# Fitting a nanobody to the surface of YtxJ

The starting nanobody covers a helix near the N terminus of its target, the loop that follows, and the edge of another helix. This surface, where charged side chains lie among small nonpolar patches, belongs to the bacillithiol system redox-active protein YtxJ from Bacillales.

Target: MSIQNLHSADELEQYIAKPGKKLLFKHSTTCPISAKAFEEFQTYLKDNDTDAAVVLVIEDRPVSNKIAEDFGIKHESPQIFLLEDGEVRWNTSHWKITQSSIKEAVSQ

Starting nanobody: QVQLQESGGGLVQPGGSLRLSCAASGFTIRDYVMSWVRQAPGEGREWVSSILADSGKLFYAKSVKGRFTIARDNVKNTLYLLMDSLKSDDTAVYYCAKLDREGKRIRLSWGQGTQVTVSS

Structure prediction before any mutation:
Amino acid sequence: MSIQNLHSADELEQYIAKPGKKLLFKHSTTCPISAKAFEEFQTYLKDNDTDAAVVLVIEDRPVSNKIAEDFGIKHESPQIFLLEDGEVRWNTSHWKITQSSIKEAVSQ
Amino acid sequence: QVQLQESGGGLVQPGGSLRLSCAASGFTIRDYVMSWVRQAPGEGREWVSSILADSGKLFYAKSVKGRFTIARDNVKNTLYLLMDSLKSDDTAVYYCAKLDREGKRIRLSWGQGTQVTVSS
């Protein structure tokens, strides 16, 4: 489905502030692990109507750095977060980002 | 002191239109991300639309895109939601919300809400 691209701090803050469950993916376009993880993420979204956004960790590094700073969670790339009502409920990275792990996290 | 006062709700038939207003005081709406959020009976809050601070970039939930328009009037310090082609699923209390910061935490501050009821 439609994934919101976050290019600025204001866009990130608008996204985090939305109520309900939503996914935030930190993507590196030059990394094969990130490409595979992003494919898993996109496939999950085809079958699920969960709000989703992506930050490009190289192109939008200030936004990527703000995520790590504001959440207090070590930067990884790729990395995915489940947000609910302004709080991080779950995150994982690298090869652990799968359709199954995303589905399990969202369902809890 | 930050205050948000929503108005303009009411009872309309399906296909009808409404304009919601949110009068803001104690801050300048142009300087903040402003949003509309709604809550139907027995349900959680649903984000509807946002307008970003200086850029004025607009965002809409999929459920309202093409039917609702968010706008702001910086002279009157007022946020609007123009709702067209209303459906029964749009029945909810609508809240105007200001994005607040407390250090690094991001929170929404909202007003008392205005009831929109779409019924045939």

Numbering runs sequentially along each chain and follows no antibody scheme. All structures and outcomes here are computed rather than measured, with binding effects judged from models of the complex.

## Trial 1: R101Q/L108I

After R101Q/L108I, how well does the nanobody bind?

Prediction: Probably far less well than before. In the starting CDR3, Arg101 forms a salt bridge with target Glu13, and Leu108 rests on target Ala17. The variant cannot be placed reliably on the target. Glutamine removes a charge and isoleucine moves a branch toward the backbone, so either could be responsible.

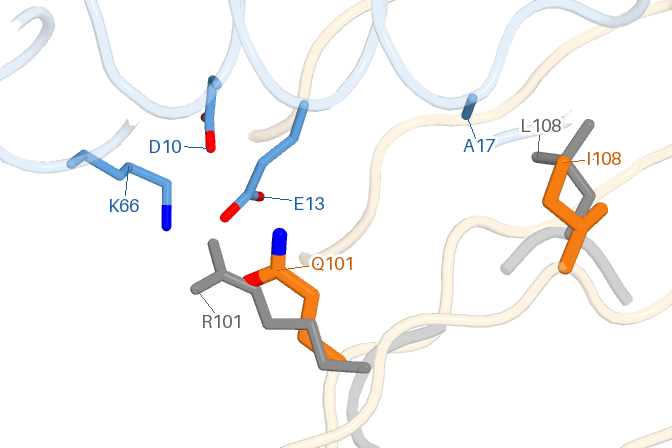
R101Q/L108I laid onto the earlier pose, with old side chains in gray, new ones in orange, and target Asp10, Glu13, Ala17 and Lys66 in blue. Here and below, any dashes link polar atoms that lie close in one sampled model; the description keeps to bonds found in a majority of the models.

## Trial 2: R101K

Does R101K improve recognition of the target?

Prediction: No, recognition worsens. Lysine keeps the positive charge that binder Arg101 offers target Glu13, yet no dependable binding arrangement emerges. Charge alone therefore seems insufficient, and the shape of the side chain may matter.

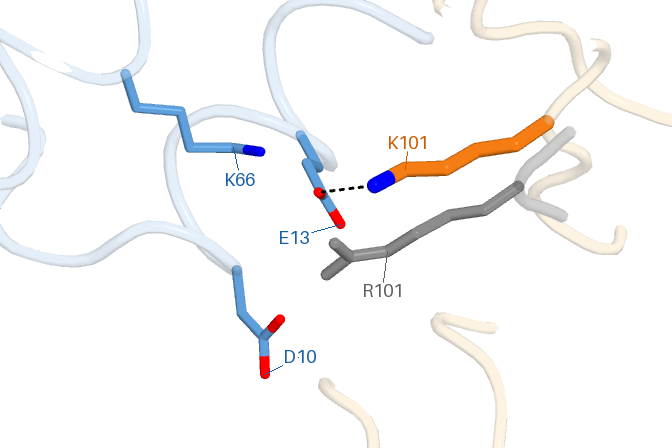
R101K beside target Asp10, Glu13 and Lys66.

## Trial 3: S50Y

Is complex formation favoured or disfavoured by S50Y?

Prediction: Strongly disfavoured. The small Ser50 of CDR2 sits against target Gln14, and with tyrosine the nanobody's position becomes uncertain. There may be too little room for an aromatic ring.

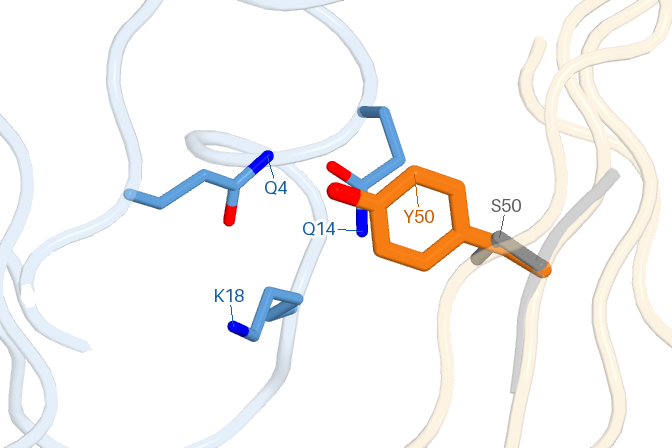
S50Y laid onto the earlier pose, near target Gln4, Gln14 and Lys18.

## Trial 4: S50D

Would you expect S50D to destabilise the complex?

Prediction: Yes, it is likely much less stable. Aspartate is far smaller than tyrosine, but it too leaves the pose unresolved. Enclosing a charge beside target Gln14 could be costly, and both replacements suggest that a small, neutral residue suits this spot.

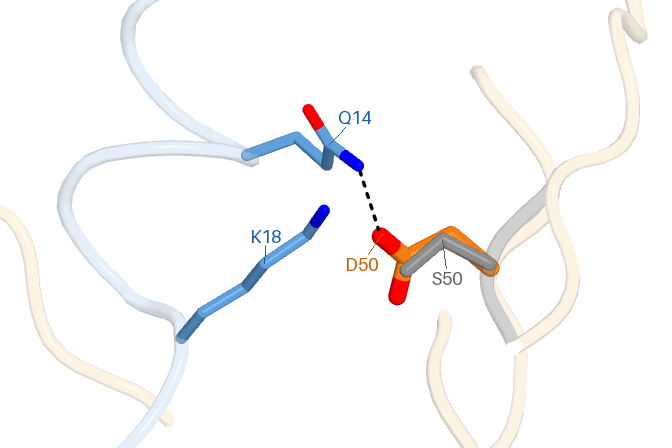
S50D beside target Gln14 and Lys18.

## Trial 5: V33N/L108F

How would you characterise the binding outcome of V33N/L108F?

Prediction: Greatly impaired binding. Val33 in CDR1 lies against target Gln14, and binder Leu108 against target Ala17. Making one polar and the other bulkier yields no convincing complex, and this trial cannot separate the two effects.

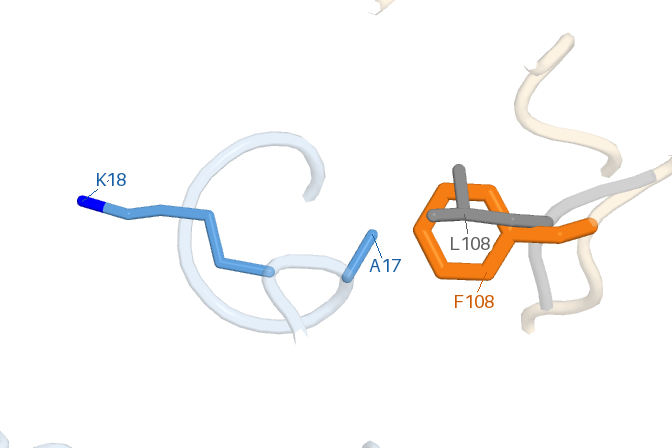
L108F laid onto the earlier pose, near target Ala17 and Lys18.

## Trial 6: L52R

After L52R, how well does the nanobody bind?

Prediction: Probably much less well. Leu52 in CDR2 also leans on target Gln14. Arginine might seem a match for the acidic residues on this helix, but the variant finds no clear seat, perhaps because a long, charged chain fits poorly here.

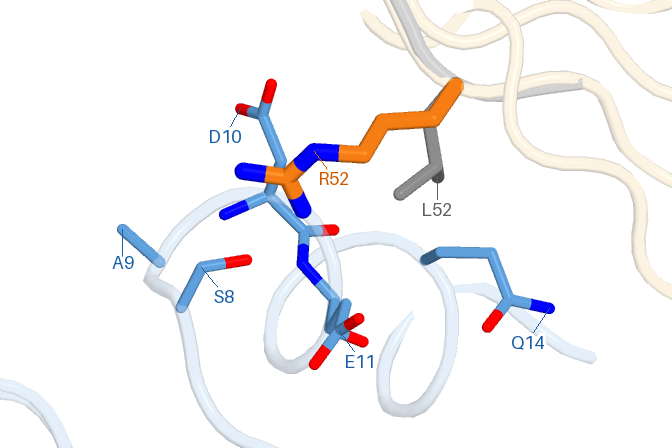
L52R laid onto the earlier pose, near target Asp10, Glu11 and Gln14.

## Trial 7: L99W

Does L99W confer better recognition of the target?

Prediction: No, recognition worsens sharply. Leu99 in CDR3 fits against target Glu13 and Ala17. Tryptophan gives no trustworthy pose, plausibly because its double ring crowds the helix. The starting nanobody remains the best design so far.

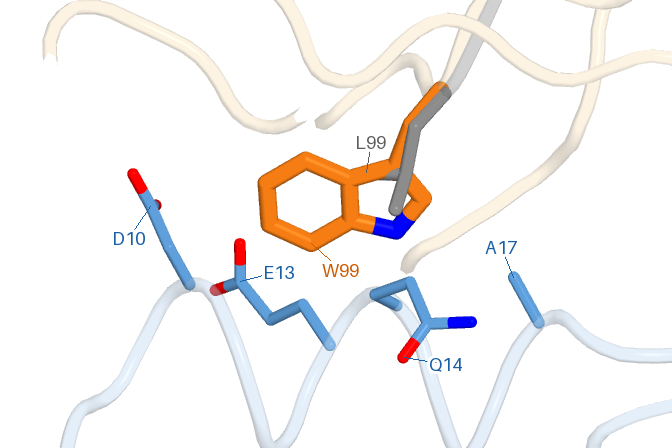
L99W laid onto the earlier pose, near target Glu13, Gln14 and Ala17.

## Trial 8: R101Y

Does R101Y favour or disfavour complex formation?

Prediction: Formation is strongly favoured. Binder Tyr101 gives up arginine's salt bridge and only grazes target Glu13, and the nanobody shifts on the surface. Binder Val33 and Ser50 no longer press on target Gln14, and binder Lys57 loses its salt bridge to target Glu11. In exchange, binder Trp47, Leu99 and Ile106 gain contact with target Gln14, Ile16 and Asp70, respectively.

The benefit may come from this new seating. Removing a positive charge near target Lys66 could also help, although that did not rescue R101Q/L108I. R101Y is carried forward.

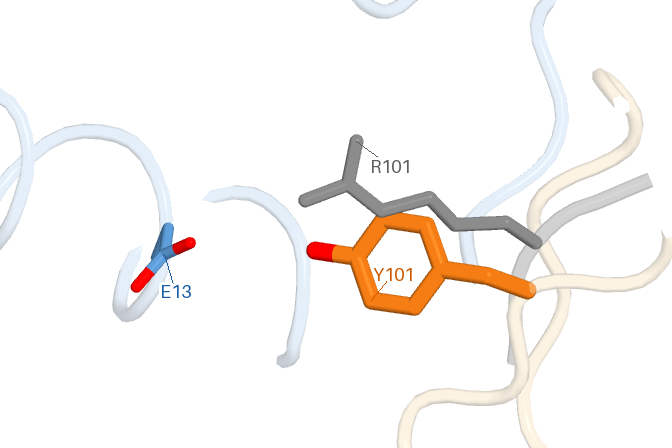
R101Y near target Glu13, with the old binder laid onto the new pose.

## Trial 9: S35W

Would you expect S35W to make the complex less stable?

Prediction: Yes, probably by a wide margin. Ser35 in CDR1 makes only glancing contact with target Ala17, and tryptophan leaves the binding geometry in doubt. A light contact apparently need not mean there is space for a large ring.

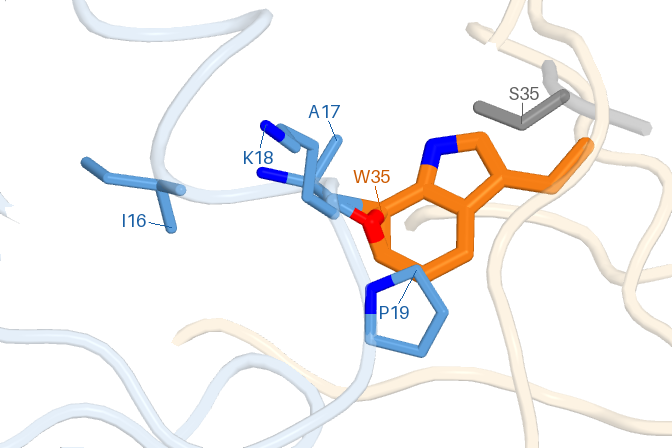
S35W beside target Ile16, Ala17, Lys18 and Pro19.

## Trial 10: K57D

What is the binding outcome of K57D?

Prediction: Impaired binding. Lys57 in CDR2 just reaches target Asp10, so aspartate brings two negative charges together, and they probably repel. A salt bridge between binder Arg105 and target Glu87 also disappears.

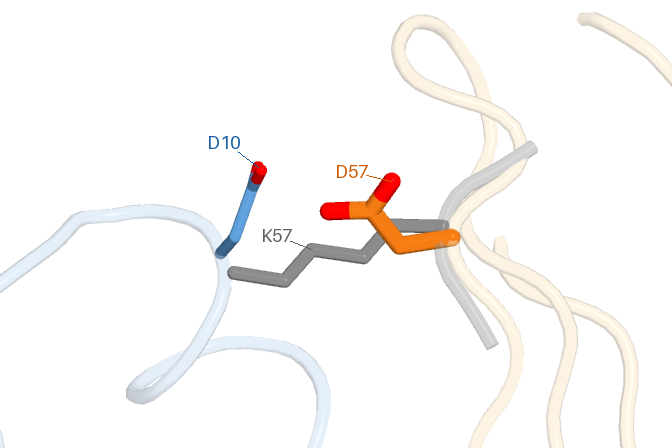
K57D beside target Asp10.

## Trial 11: L52N

With L52N, how well does the nanobody bind?

Prediction: Probably about as well as before. In the shifted pose, binder Leu52 rests on target Asp10. Asparagine keeps that contact and adds hydrogen bonding to Asp10, including its backbone, while binder Arg105 loses its salt bridge to target Glu87. New hydrogen bonds often merely replace bonds to water, which may explain the even result. Leu52 stays.

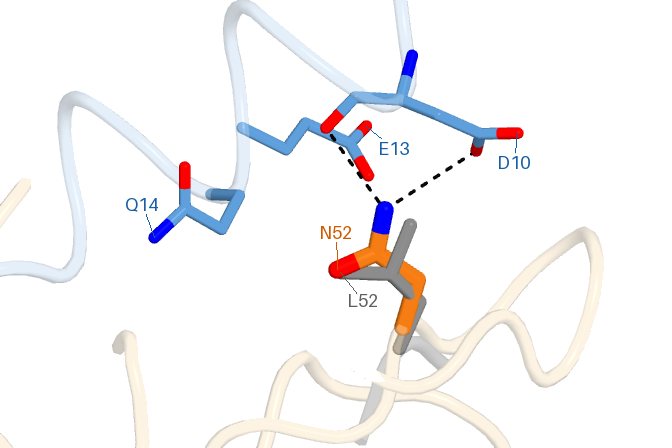
L52N beside target Asp10, Glu13 and Gln14.

## Trial 12: V33Y/R107K

Does V33Y/R107K improve recognition of the target?

Prediction: No, recognition becomes far worse. Binder Val33 brushes target Glu13 and Ala17, while Arg107 in CDR3 lies along target Glu87. The double variant has no reliable pose. Tyrosine adds bulk and lysine conserves charge, but this trial alone cannot assign the loss.

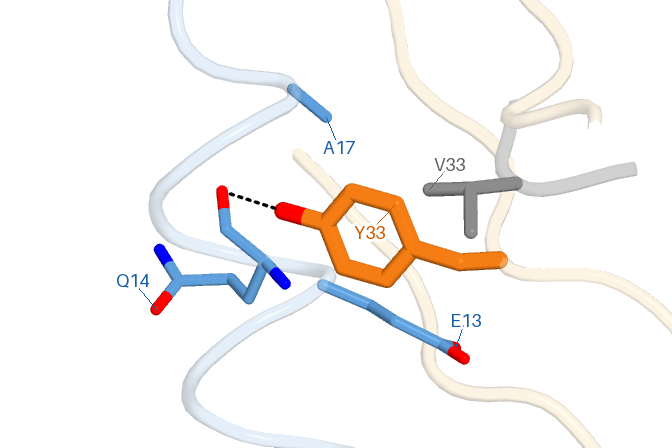
V33Y beside target Glu13, Gln14 and Ala17.

## Trial 13: R107K

Is complex formation favoured or disfavoured by R107K alone?

Prediction: Neither; formation is essentially unaffected. Lysine lies against target Glu87 as arginine does. This points to V33Y as the likely problem in the previous trial, perhaps through crowding of the helix. The best design so far keeps Arg107.

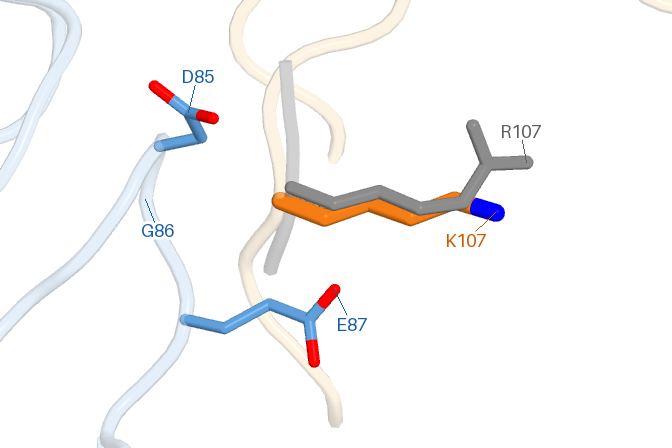
R107K beside target Asp85, Gly86 and Glu87.

## Trial 14: L108V

Would you expect L108V to destabilise the complex?

Prediction: Yes, probably severely. Binder Leu108 now touches target Ala17, Pro19 and Asp85, and its backbone hydrogen-bonds to that of Asp85. With valine the model settles on no credible placement. The shorter side chain may fail to span these separate stretches of the target.

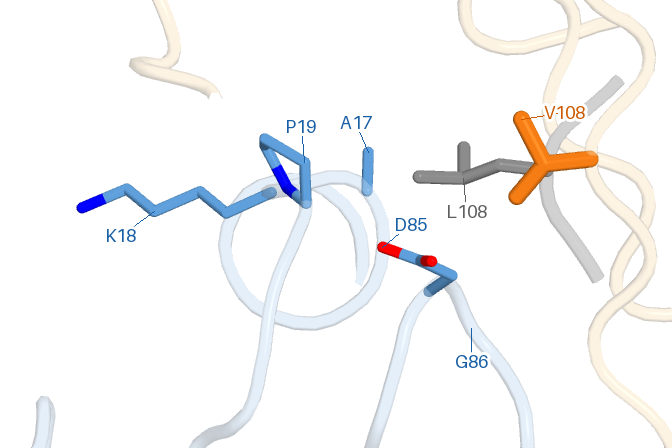
L108V laid onto the earlier pose, near target Ala17, Pro19 and Asp85.

## Trial 15: I106E

How would you characterise binding after I106E?

Prediction: Heavily impaired. Ile106 in CDR3 nestles against target Asp70, Phe71 and Gly86, and shares a backbone hydrogen bond with target Glu87. Glutamate leaves the pose undetermined, plausibly because it trades nonpolar packing for a negative charge among acidic neighbours.

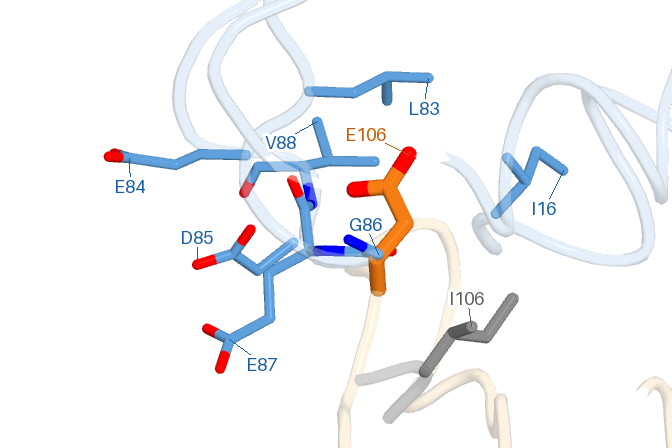
I106E laid onto the earlier pose, near target Ile16, Asp85, Gly86 and Glu87.

## Trial 16: L108F

After L108F alone, how well does the nanobody bind?

Prediction: Probably far less well. Phenylalanine is hydrophobic like leucine, but no dependable complex replaces the fit against target Ala17, Pro19 and Asp85. Since smaller and larger side chains both fare badly, this site appears to select for shape.

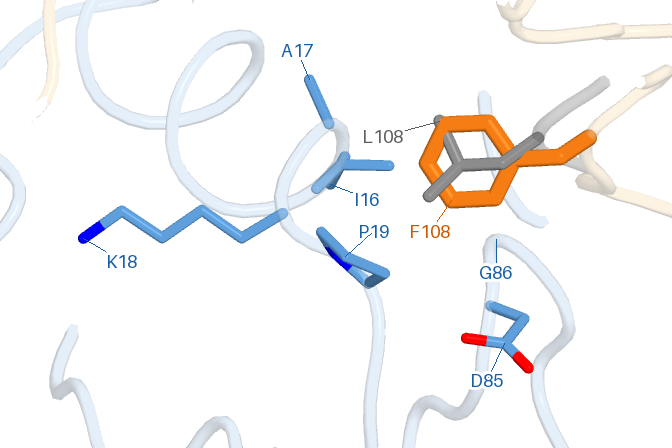
L108F beside target Ala17, Pro19 and Asp85.

## Trial 17: K104H

Does K104H confer improved recognition of the target?

Prediction: Yes, recognition improves. Lys104 in CDR3 scarcely meets target Asp70. Histidine hydrogen-bonds to the backbone of target Glu69, Asp70 and Gly72, and lies against Phe71 and Gly72. Its compact polar ring seems to suit the end of this helix, where backbone groups can be free to pair. The gain comes even though binder Arg105 loses its salt bridge to target Glu87. K104H joins R101Y in the best design so far.

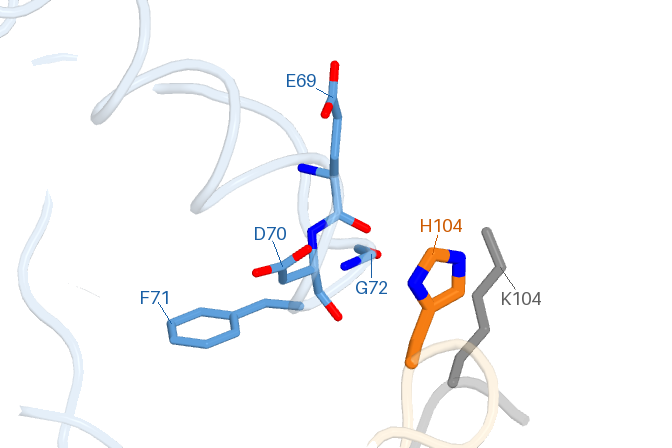
K104H beside target Glu69, Asp70, Phe71 and Gly72.

## Trial 18: S55R/I106F

Is complex formation favoured or disfavoured by S55R/I106F?

Prediction: Favoured. In CDR2, Ser55 skims target Asp10, whereas Arg55 makes no lasting target contact. Binder Phe106 keeps isoleucine's contacts and also reaches target Ile16. Nearby, binder Tyr101 gains a hydrogen bond to the backbone of target Asp70, and binder His104 loses its bond to target Gly72.

Fuller nonpolar packing by Phe106 is a plausible explanation, but neither replacement is tested alone. Both are carried forward.

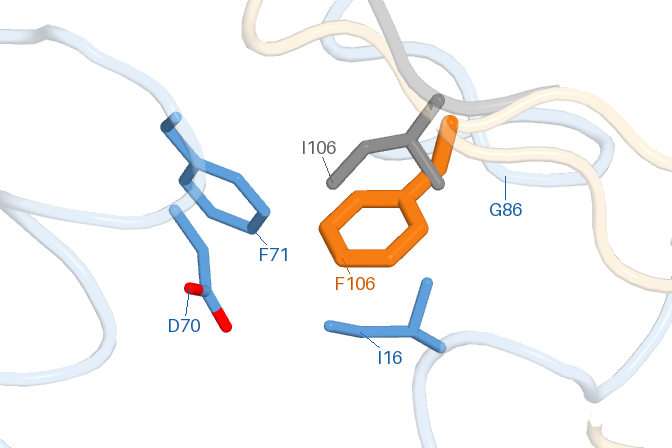
I106F beside target Ile16, Asp70, Phe71 and Gly86.

## Trial 19: F59S/Y101D

Would you expect F59S/Y101D to destabilise the complex?

Prediction: Yes, it is likely far less stable. Phe59 in CDR2 covers target Asp10 and Gln14, while serine keeps only a faint touch on Gln14. Binder Asp101 loses tyrosine's packing and hydrogen bond with target Asp70 and finds no steady partner. A new contact between framework Trp110 and target Pro19 does not make up the difference. The loss of either aromatic ring could matter, and neither replacement is kept.

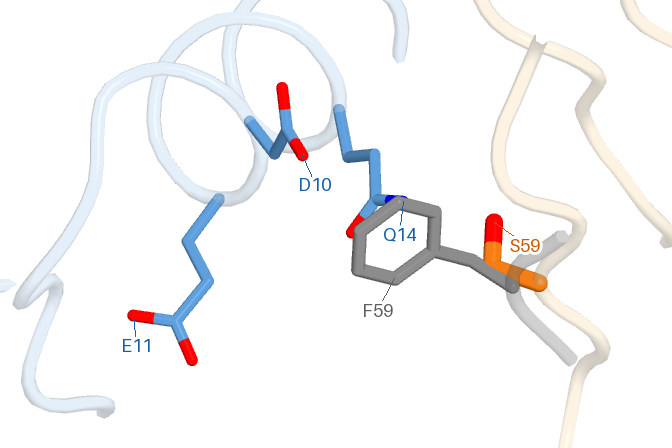
F59S beside target Asp10, Glu11 and Gln14.

## What YtxJ wants from a binder

The best design overall carries S55R/R101Y/K104H/I106F. It is predicted to bind far better than the starting nanobody, and its interface is modelled with confidence.

Final nanobody: QVQLQESGGGLVQPGGSLRLSCAASGFTIRDYVMSWVRQAPGEGREWVSSILADRGKLFYAKSVKGRFTIARDNVKNTLYLLMDSLKSDDTAVYYCAKLDYEGHRFRLSWGQGTQVTVSS

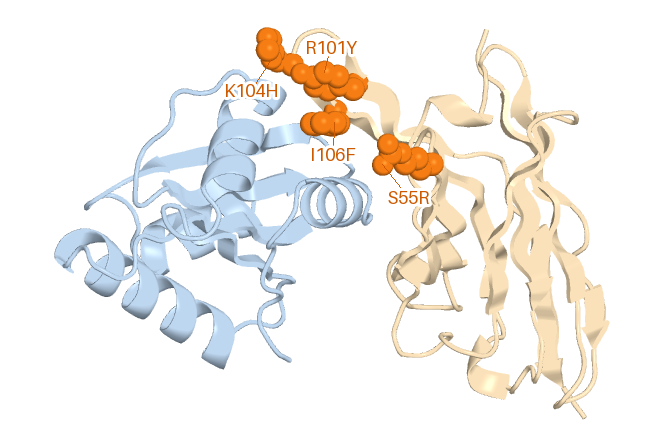
The final complex, with the target in pale blue, the binder in pale orange, and the side chains that differ from the start as orange spheres.

The predictions favour a CDR3 that combines fitted nonpolar side chains with hydrogen bonds to the target's backbone. Binder Tyr101 and His104 offer polar rings to the backbone at target Asp70 and Glu69. Binder Leu99, Phe106 and Leu108 cover the patch formed by target Ile16, Ala17, Pro19 and Phe71, while the backbones of Phe106 and Leu108 pair with target Glu87 and Asp85. Binder position 107 accepts arginine or lysine.

Outside CDR3, the favoured design surrounds target Pro19 with framework Val37, Arg45 and Trp47, and meets target Asp10 with binder Leu52, Lys57 and Phe59. Asparagine serves about as well as leucine at 52.

The predictions argue against negative charge at binder positions 57 and 106, bulky rings at 35 and probably 33, resizing Leu108, and removing the rings at 59 and 101 together. In the starting pose, they also disfavour tyrosine or aspartate at 50, arginine at 52 and tryptophan at 99. Acidic as this surface is, they favour close fit and backbone hydrogen bonding over the preservation of salt bridges.